# Reading a nanobody interface with a glyoxalase

The target is a glyoxalase from Actinomycetota, or possibly one domain of it: MENNITETPSMVWPTLIYNDAPAAIKFLKAVGFTAAIVVPNDEDASVIEHCQLRWPEGGGVMLGTAGRDGNEFSQRPTGGGAVYVVTAGPDQAFERAVAAGASVFRQMEGQDYGGRGGTVADAEGNLWSFGDYRGE

The starting binder is a nanobody (VHH): QVQLQESGGGLVQPGGSLRLSCAASGTTLGSLFNGWYRQAPGKERELVASIFLTWDISYAESVEGRFTISRDNVKNTLYLQMNSLKPEDTAMYYCRDKVDGSWGQGTQVTVSS

In silico complex, binder last:
């Protein structure tokens, strides 16, 4: 009998702001995230008021559309984010990101510490690293 | 789904204040992403204010600076403080869980002399 591993609650959620949030959601889903919550604006569905995305191996990110009138939180600069995604399949996640249109920031490669890692830039300049180093 | 009940509406003179409350059934306000909407006679329902948790807050331009949305998680209650009320604020006011789409029954606000 195989026991399923229960999901560990995420304790840290990067909160990102995108000019084109629907495109960002599409990109992140292509990389391997699952969209758990997507709340579009009632009058303009291209404006995302809030979105939560989960990584299958644990963790997640939040995002919303930048520059929404009357919302101070969305006035932050776009493109300055960097997220490290720990995964058993860093090569596969990296390849999916490039296939979805990301630019290579640092090529996927082996490291002296014995793991693998690489970094892409999404369309708005946020950096997404994929690696199997799990942190200390 | 969350069941929502608004209260605190009424008749008030221009320049007056009202505080609307929205109580949720159960132990939380659902997804903790909630909004106040309003519908004036002959108009479409419009967003007035929204809040995620306690800090990601949006206001319609027409109410910014006059209305304040807040949440008290201990009381499981969403609030809308409405100051400097104008006749144009006359409407039925609804609270909503913005993730699952649940609406309250509404509370009438009427601003007139």
């Amino acid at each position: 009998m195989e026991n399923n591993i229960t999901e560990t609650p995420s304790m840290v959620w990067p909160t990102l702001i995108y000019n084109d949030a629907p495109a960002a959601i599409k990109f992140l889903k292509a990389v391997g995230f699952t969209a758990a919550i997507v709340v579009p604006n009632d009058e303009d569905a291209s404006v995302i008021e809030h979105c939560q995305l989960r990584w299958p191996e644990g963790g997640g990110v939040m995002l919303g559309t930048a520059g929404r009138d009357g919302n101070e939180f969305s006035q932050r600069p776009t493109g300055g984010g960097a997220v490290y995604v720990v995964t058993a399949g860093p090569d596969q996640a990296f390849e999916r990101a490039v296939a979805a249109g990301a630019s290579v920031f640092r090529q996927m490669e082996g490291q002296d510490y014995g793991g693998r890692g690489g970094t892409v830039a999404d369309a708005e300049g946020n950096l997404w690293s994929f690696g199997d180093y799990r942190g200390e | 789904q969350v069941q929502l009940q608004e209260s605190g509406g009424g008749l008030v003179q221009p320049g007056g204040s009202l505080r609307l409350s929205c109580a949720a059934s159960g132990t939380t306000l659902g997804s903790l992403f909630n909004g106040w909407y309003r519908q004036a006679p002959g108009k479409e329902r419009e967003l007035v204010a929204s809040i995620f948790l306690t800090w990601d807050i949006s206001y319609a331009e027409s109410v910014e600076g006059r209305f304040t949305i807040s949440r008290d998680n201990v009381k499981n209650t969403l609030y809308l403080q409405m100051n400097s009320l104008k006749p144009e604020d006359t409407a039925m006011y609804y609270c909503r869980d913005k993730v699952d789409g649940s609406w309250g029954q509404g509370t009438q606000v009427t601003v007139s002399s």

Residues are numbered sequentially along each chain, not by an antibody scheme. Every structure and effect on binding here is computed rather than measured.

## The site

The target offers a strand surface, including Ile37, Val39, Glu49, His50 and Met62, along with loop residues Asp42, Gly70 and Asn71 and the helical Phe73.

In the starting binder, Phe33 of CDR1 lies against Val39, Glu49 and His50. CDR2 covers His50, Met62 and Phe73 with aromatic rings and hydrogen-bonds to Gly70 and Asn71. In CDR3, Arg96 and Lys98 form salt bridges with Asp42 and Glu49, respectively.

Each trial makes replacements in the baseline, the best binder so far.

## Trial 1: F33Y + D56G + I57H + Y59F

With F33Y + D56G + I57H + Y59F, the nanobody is predicted to bind more weakly, so the baseline stands. Binder Tyr33 gains a hydrogen bond to target Glu49, but the pose shifts and CDR2 lets go of the target's Asn71, Phe73 and Met62. Its backbone bond to Gly70 also disappears. Glycine removes the side chain at 56 and adds flexibility, which may help unseat the loop.

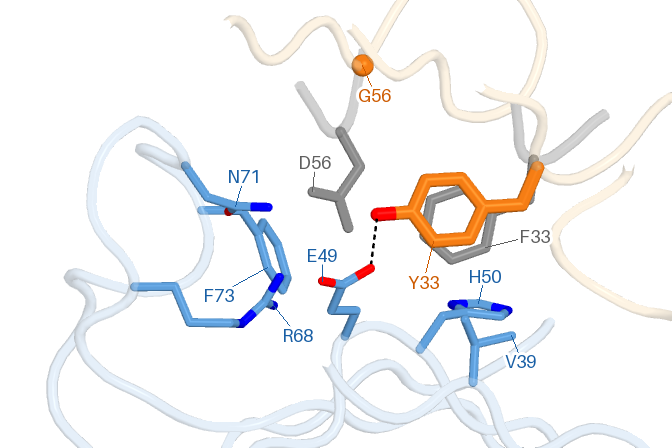
F33Y and D56G, with old side chains in gray and new in orange, near target Val39, Glu49, Asn71 and Phe73 in blue. In every panel, a dashed line is a polar contact in that particular model; the description keeps to bonds found in a majority of the models.

## Trial 2: W55Y + I57M + R96F + V99R

Predicted binding is far weaker after W55Y + I57M + R96F + V99R, and the set is dropped. No reliable pose emerges, so any explanation is inference. Binder Phe96 cannot reproduce arginine's salt bridge to target Asp42, and Arg99 puts a charge where valine met the target's nonpolar Ile37.

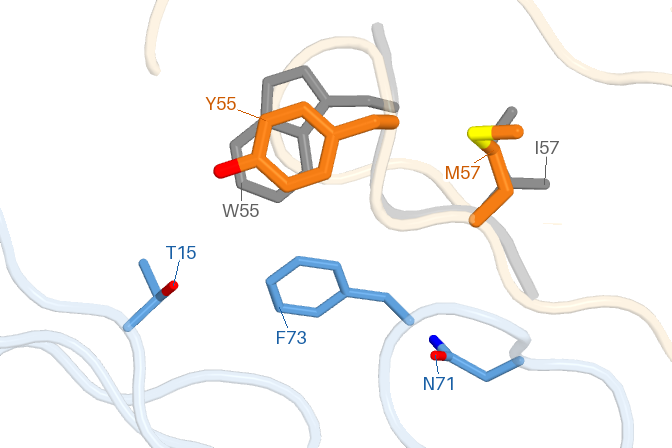
I57M and W55Y with target Thr15, Asn71 and Phe73.

## Trial 3: F52V + W55F

The F52V + W55F design is predicted to bind more tightly and becomes the baseline. Both CDR2 side chains shrink: Val52 keeps target His50 but gives up Met62, while Phe55 still rests on target Phe73. Elsewhere, binder Leu32 reaches His50 and Asp56 forms a salt bridge with target Arg68, although Lys98 leaves Val39. Less bulk may let the neighbors settle closer.

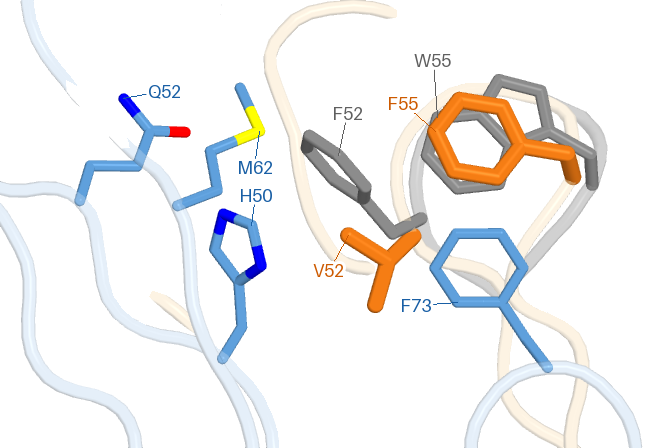
F52V and W55F beside target His50, Met62 and Phe73.

## Trial 4: L32I + F33L + S58D + R96S

L32I + F33L + S58D + R96S gives a design predicted to bind much more weakly, leaving the baseline unchanged. Its placement on the target is uncertain. Plausibly, the binder misses the Phe33 ring on the strands and the Arg96 charge opposite target Asp42. Aspartate at 58 also lacks the hydroxyl that serine could offer target Asn71.

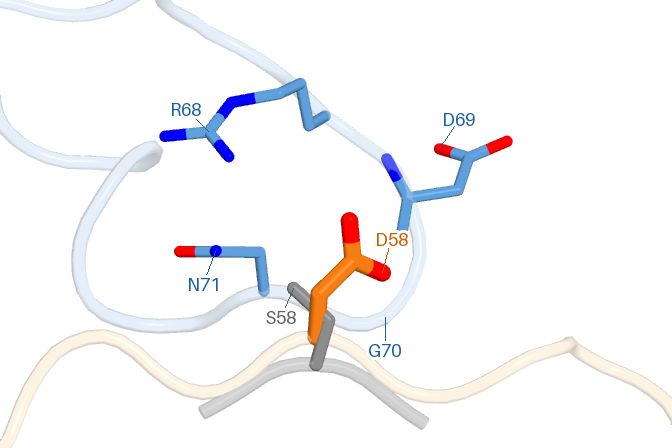
S58D beside the target loop from Arg68 to Asn71.

## Trial 5: L29F + L32T + N34L

Tighter binding is predicted for L29F + L32T + N34L, and all three CDR1 replacements carry forward. Binder positions 29 and 34 have no lasting target contact before or after. Thr32 only grazes the target's Ile37, His50 and Gln52, whereas leucine packed against the first two, and the Asp56 bridge to target Arg68 is lost. These contacts do not explain the gain.

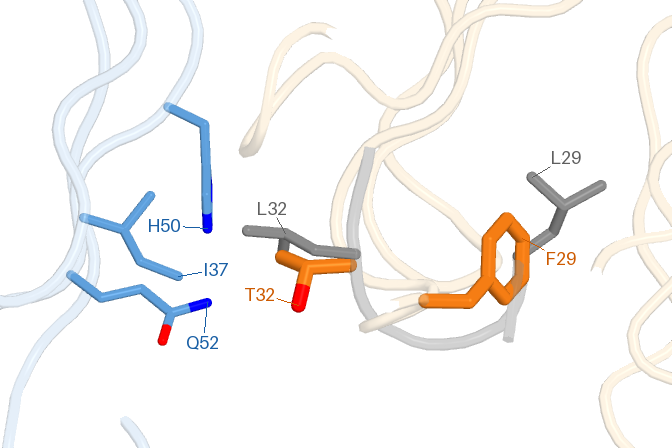
L32T and L29F with target Ile37, His50 and Gln52.

## Trial 6: T32I + L53F + I57T + Y59E

T32I + L53F + I57T + Y59E leaves predicted binding about the same and is not adopted. Binder Ile32 sits against target Ile37, Phe53 adds His50 to leucine's contact with Met62, and Lys98 picks up Val39 and Asp42. Extra contacts therefore need not bring improvement. Binder positions 57 and 59 keep their bonds to target Asn71 and Gly70, presumably because they bond through the backbone.

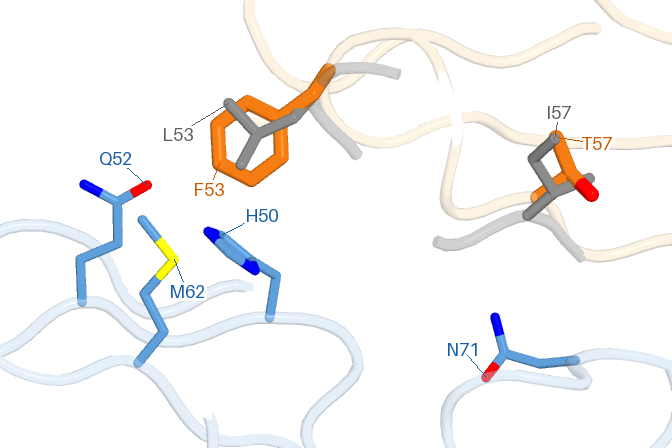
I57T and L53F near target His50, Met62 and Asn71.

## Trial 7: T32I + F33Y

With T32I + F33Y, the design is predicted to bind about as tightly as the baseline, which stays. Binder Ile32 again meets target Ile37. Tyr33 preserves phenylalanine's packing and hydrogen-bonds to target Glu49, while binder Leu53 loses Met62. The new bond may merely repay the cost of taking a hydroxyl out of water.

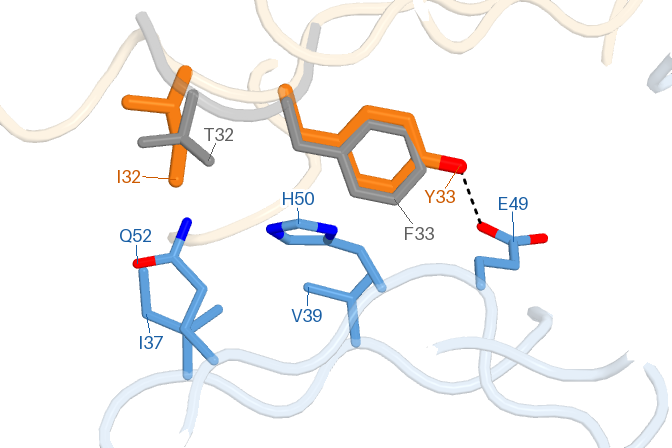
F33Y and T32I facing target Ile37, Val39, Glu49 and His50.

## Trial 8: S31L + L53G + T54H + D100G

The nanobody carrying S31L + L53G + T54H + D100G is predicted to bind more tightly and takes over as baseline. Gly53 gives up leucine's contact with target Met62, and none of the four new residues touches the target consistently. Binder Thr32 now settles against target Ile37. The contacts explain little, though the glycines might allow more favorable loop shapes.

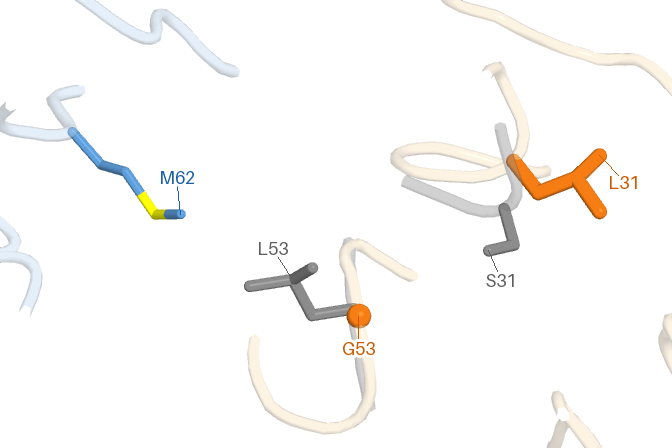
L53G and S31L with target Met62.

## Trial 9: F33Y + G53L + K98R

F33Y + G53L + K98R sharply weakens predicted binding and is discarded. Binder Tyr33 adds its bond to target Glu49, Arg98 retains the Glu49 salt bridge while reaching Val39, and Leu53 brushes Met62. Nothing in these contacts accounts for the drop. Losing the flexibility of Gly53 is one possibility, but this trial does not isolate it.

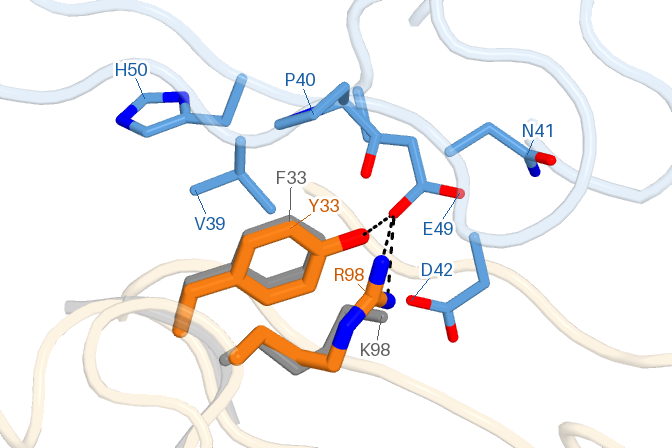
F33Y and K98R near target Val39, Asp42, Glu49 and His50.

## Trial 10: F55M + D56E

After F55M + D56E, the design is predicted to bind more weakly, and the baseline holds. Binder Met55 touches target Met62 as well as Phe73. Glu56 keeps aspartate's partners and adds a salt bridge to target Arg68. However, the backbone of binder Ile57 loses its bond to Asn71, suggesting that the new side chains fit at the expense of loop alignment.

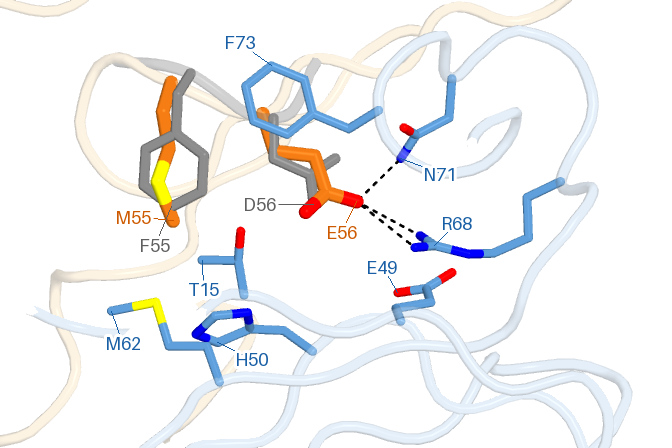
D56E and F55M among target Met62, Arg68, Asn71 and Phe73.

## Trial 11: F33H + V52H + F55V + K98M

Much weaker binding is predicted for F33H + V52H + F55V + K98M, so none is kept. The modelled pose is too uncertain to assign contacts. Chemically, binder Met98 cannot form a salt bridge with target Glu49, Val55 offers Phe73 less surface, and two polar histidines replace nonpolar partners of target His50.

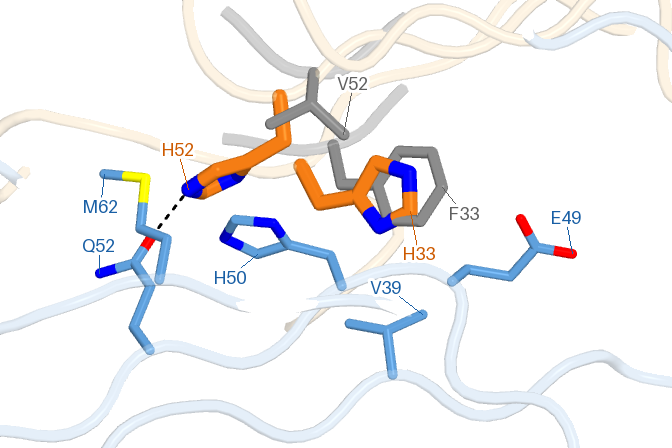
F33H and V52H with target Val39, Glu49, His50 and Met62.

## Trial 12: T32N + R96N + K98R

The T32N + R96N + K98R variant is predicted to bind far more weakly and is set aside. Binder Asn32 scarcely reaches target Ile37. Asn96 loses the salt bridge to target Asp42, and the binder's framework Tyr37 loses its hydrogen bond there too. Arg98 bridges both Asp42 and Glu49, but one shared positive charge apparently does not make up for these losses.

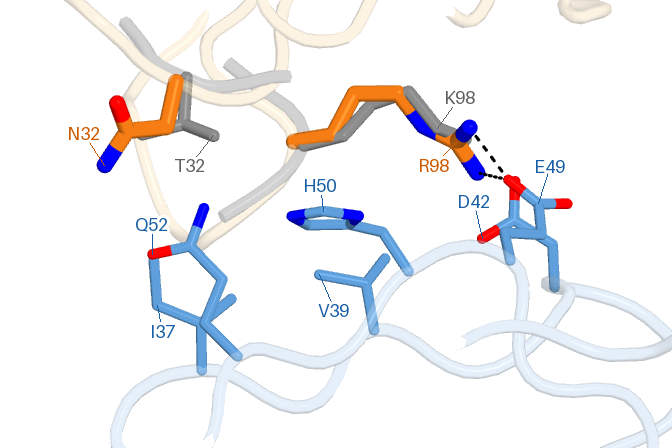
K98R and T32N near target Ile37, Asp42 and Glu49.

## Trial 13: F33Y + D56R

For F33Y + D56R, predicted binding falls steeply, and the baseline remains. Binder Tyr33 again bonds to target Glu49. Arg56 still touches target Phe73 but lacks aspartate's bond to Asn71; binder Phe55 also leaves Phe73, and Ile57 loses its backbone bond. Since Tyr33 appears tolerated in trial 7, the long, positive Arg56 is the likelier cause.

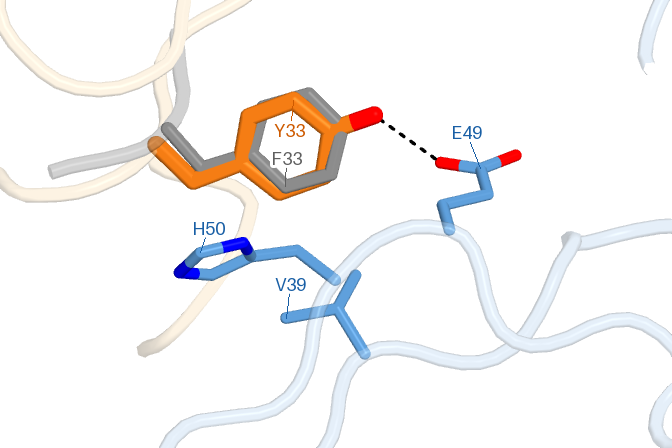
F33Y against target Val39, Glu49 and His50.

## Trial 14: F55L + S58A

F55L + S58A yields a nanobody predicted to bind much more weakly, and neither replacement is retained. Binder Leu55 only skims target Phe73. Ala58 touches target Asn71 but has no hydroxyl to bond with it, and the Ile57 backbone bond goes as well. Aromatic packing and hydrogen bonding probably support each other along CDR2.

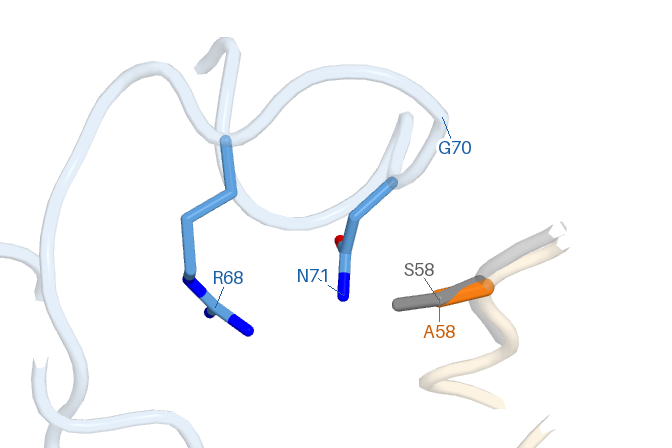
S58A beside target Arg68, Gly70 and Asn71.

## Trial 15: T32D + F33V + F55L + R96Y

With T32D + F33V + F55L + R96Y, binding is predicted to be far weaker, so the baseline is kept. Binder Asp32 leaves target Ile37, a poor partner for a charge. The small Val33 retains His50 but not Val39 or Glu49, and Tyr96 abandons Asp42. Leu55 still packs against target Phe73, so the other replacements seem more likely responsible.

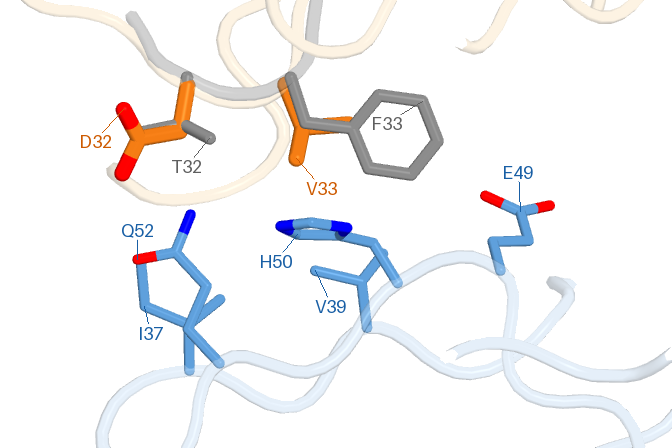
F33V and T32D facing target Ile37, Val39, Glu49 and His50.

## The resulting design

The best design comes from trial 8 and is predicted to bind far more tightly than the start, with a confidently modelled interface. It combines F52V + W55F, L29F + L32T + N34L, and S31L + L53G + T54H + D100G.

Its sequence is: QVQLQESGGGLVQPGGSLRLSCAASGTTFGLTFLGWYRQAPGKERELVASIVGHFDISYAESVEGRFTISRDNVKNTLYLQMNSLKPEDTAMYYCRDKVGGSWGQGTQVTVSS

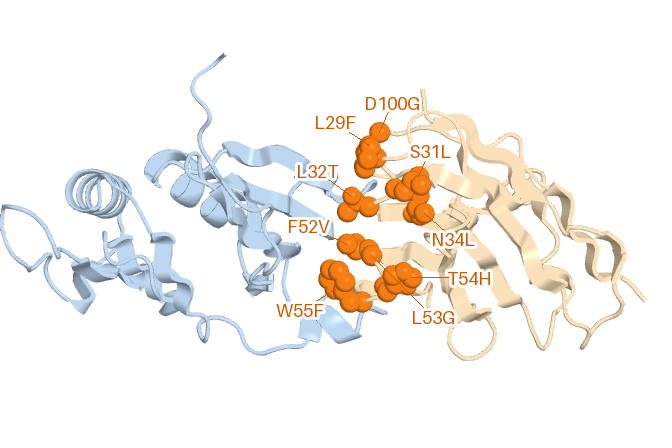
The whole final complex, with the target in pale blue, the binder in pale orange and side chains that differ from the start as orange spheres.

## What this target wants from a binder

Because the replacements come in groups, preferences at single positions are inferences. On the target's strands, the predictions favor an aromatic ring at binder position 33, spanning Val39, Glu49 and His50; tyrosine shows no advantage over phenylalanine. Compact side chains surround it, with binder Thr32 and Val99 on target Ile37, and Val52 on His50.

In CDR2, they favor Phe55 against target Phe73 and the short, polar Asp56 and Ser58 bonding to Asn71. Binder positions 57 and 59 can tolerate other side chains when their backbone bonds to target Asn71 and Gly70 survive. The target's acids are best served by separate positive partners: Arg96, assisted by Tyr37, for Asp42, and Lys98 for Glu49.

The predictions argue against replacing binder Arg96, shrinking Phe33, removing the ring at 55 or lengthening Asp56. They also disfavor gaining side-chain contacts at the cost of the backbone bond to target Asn71.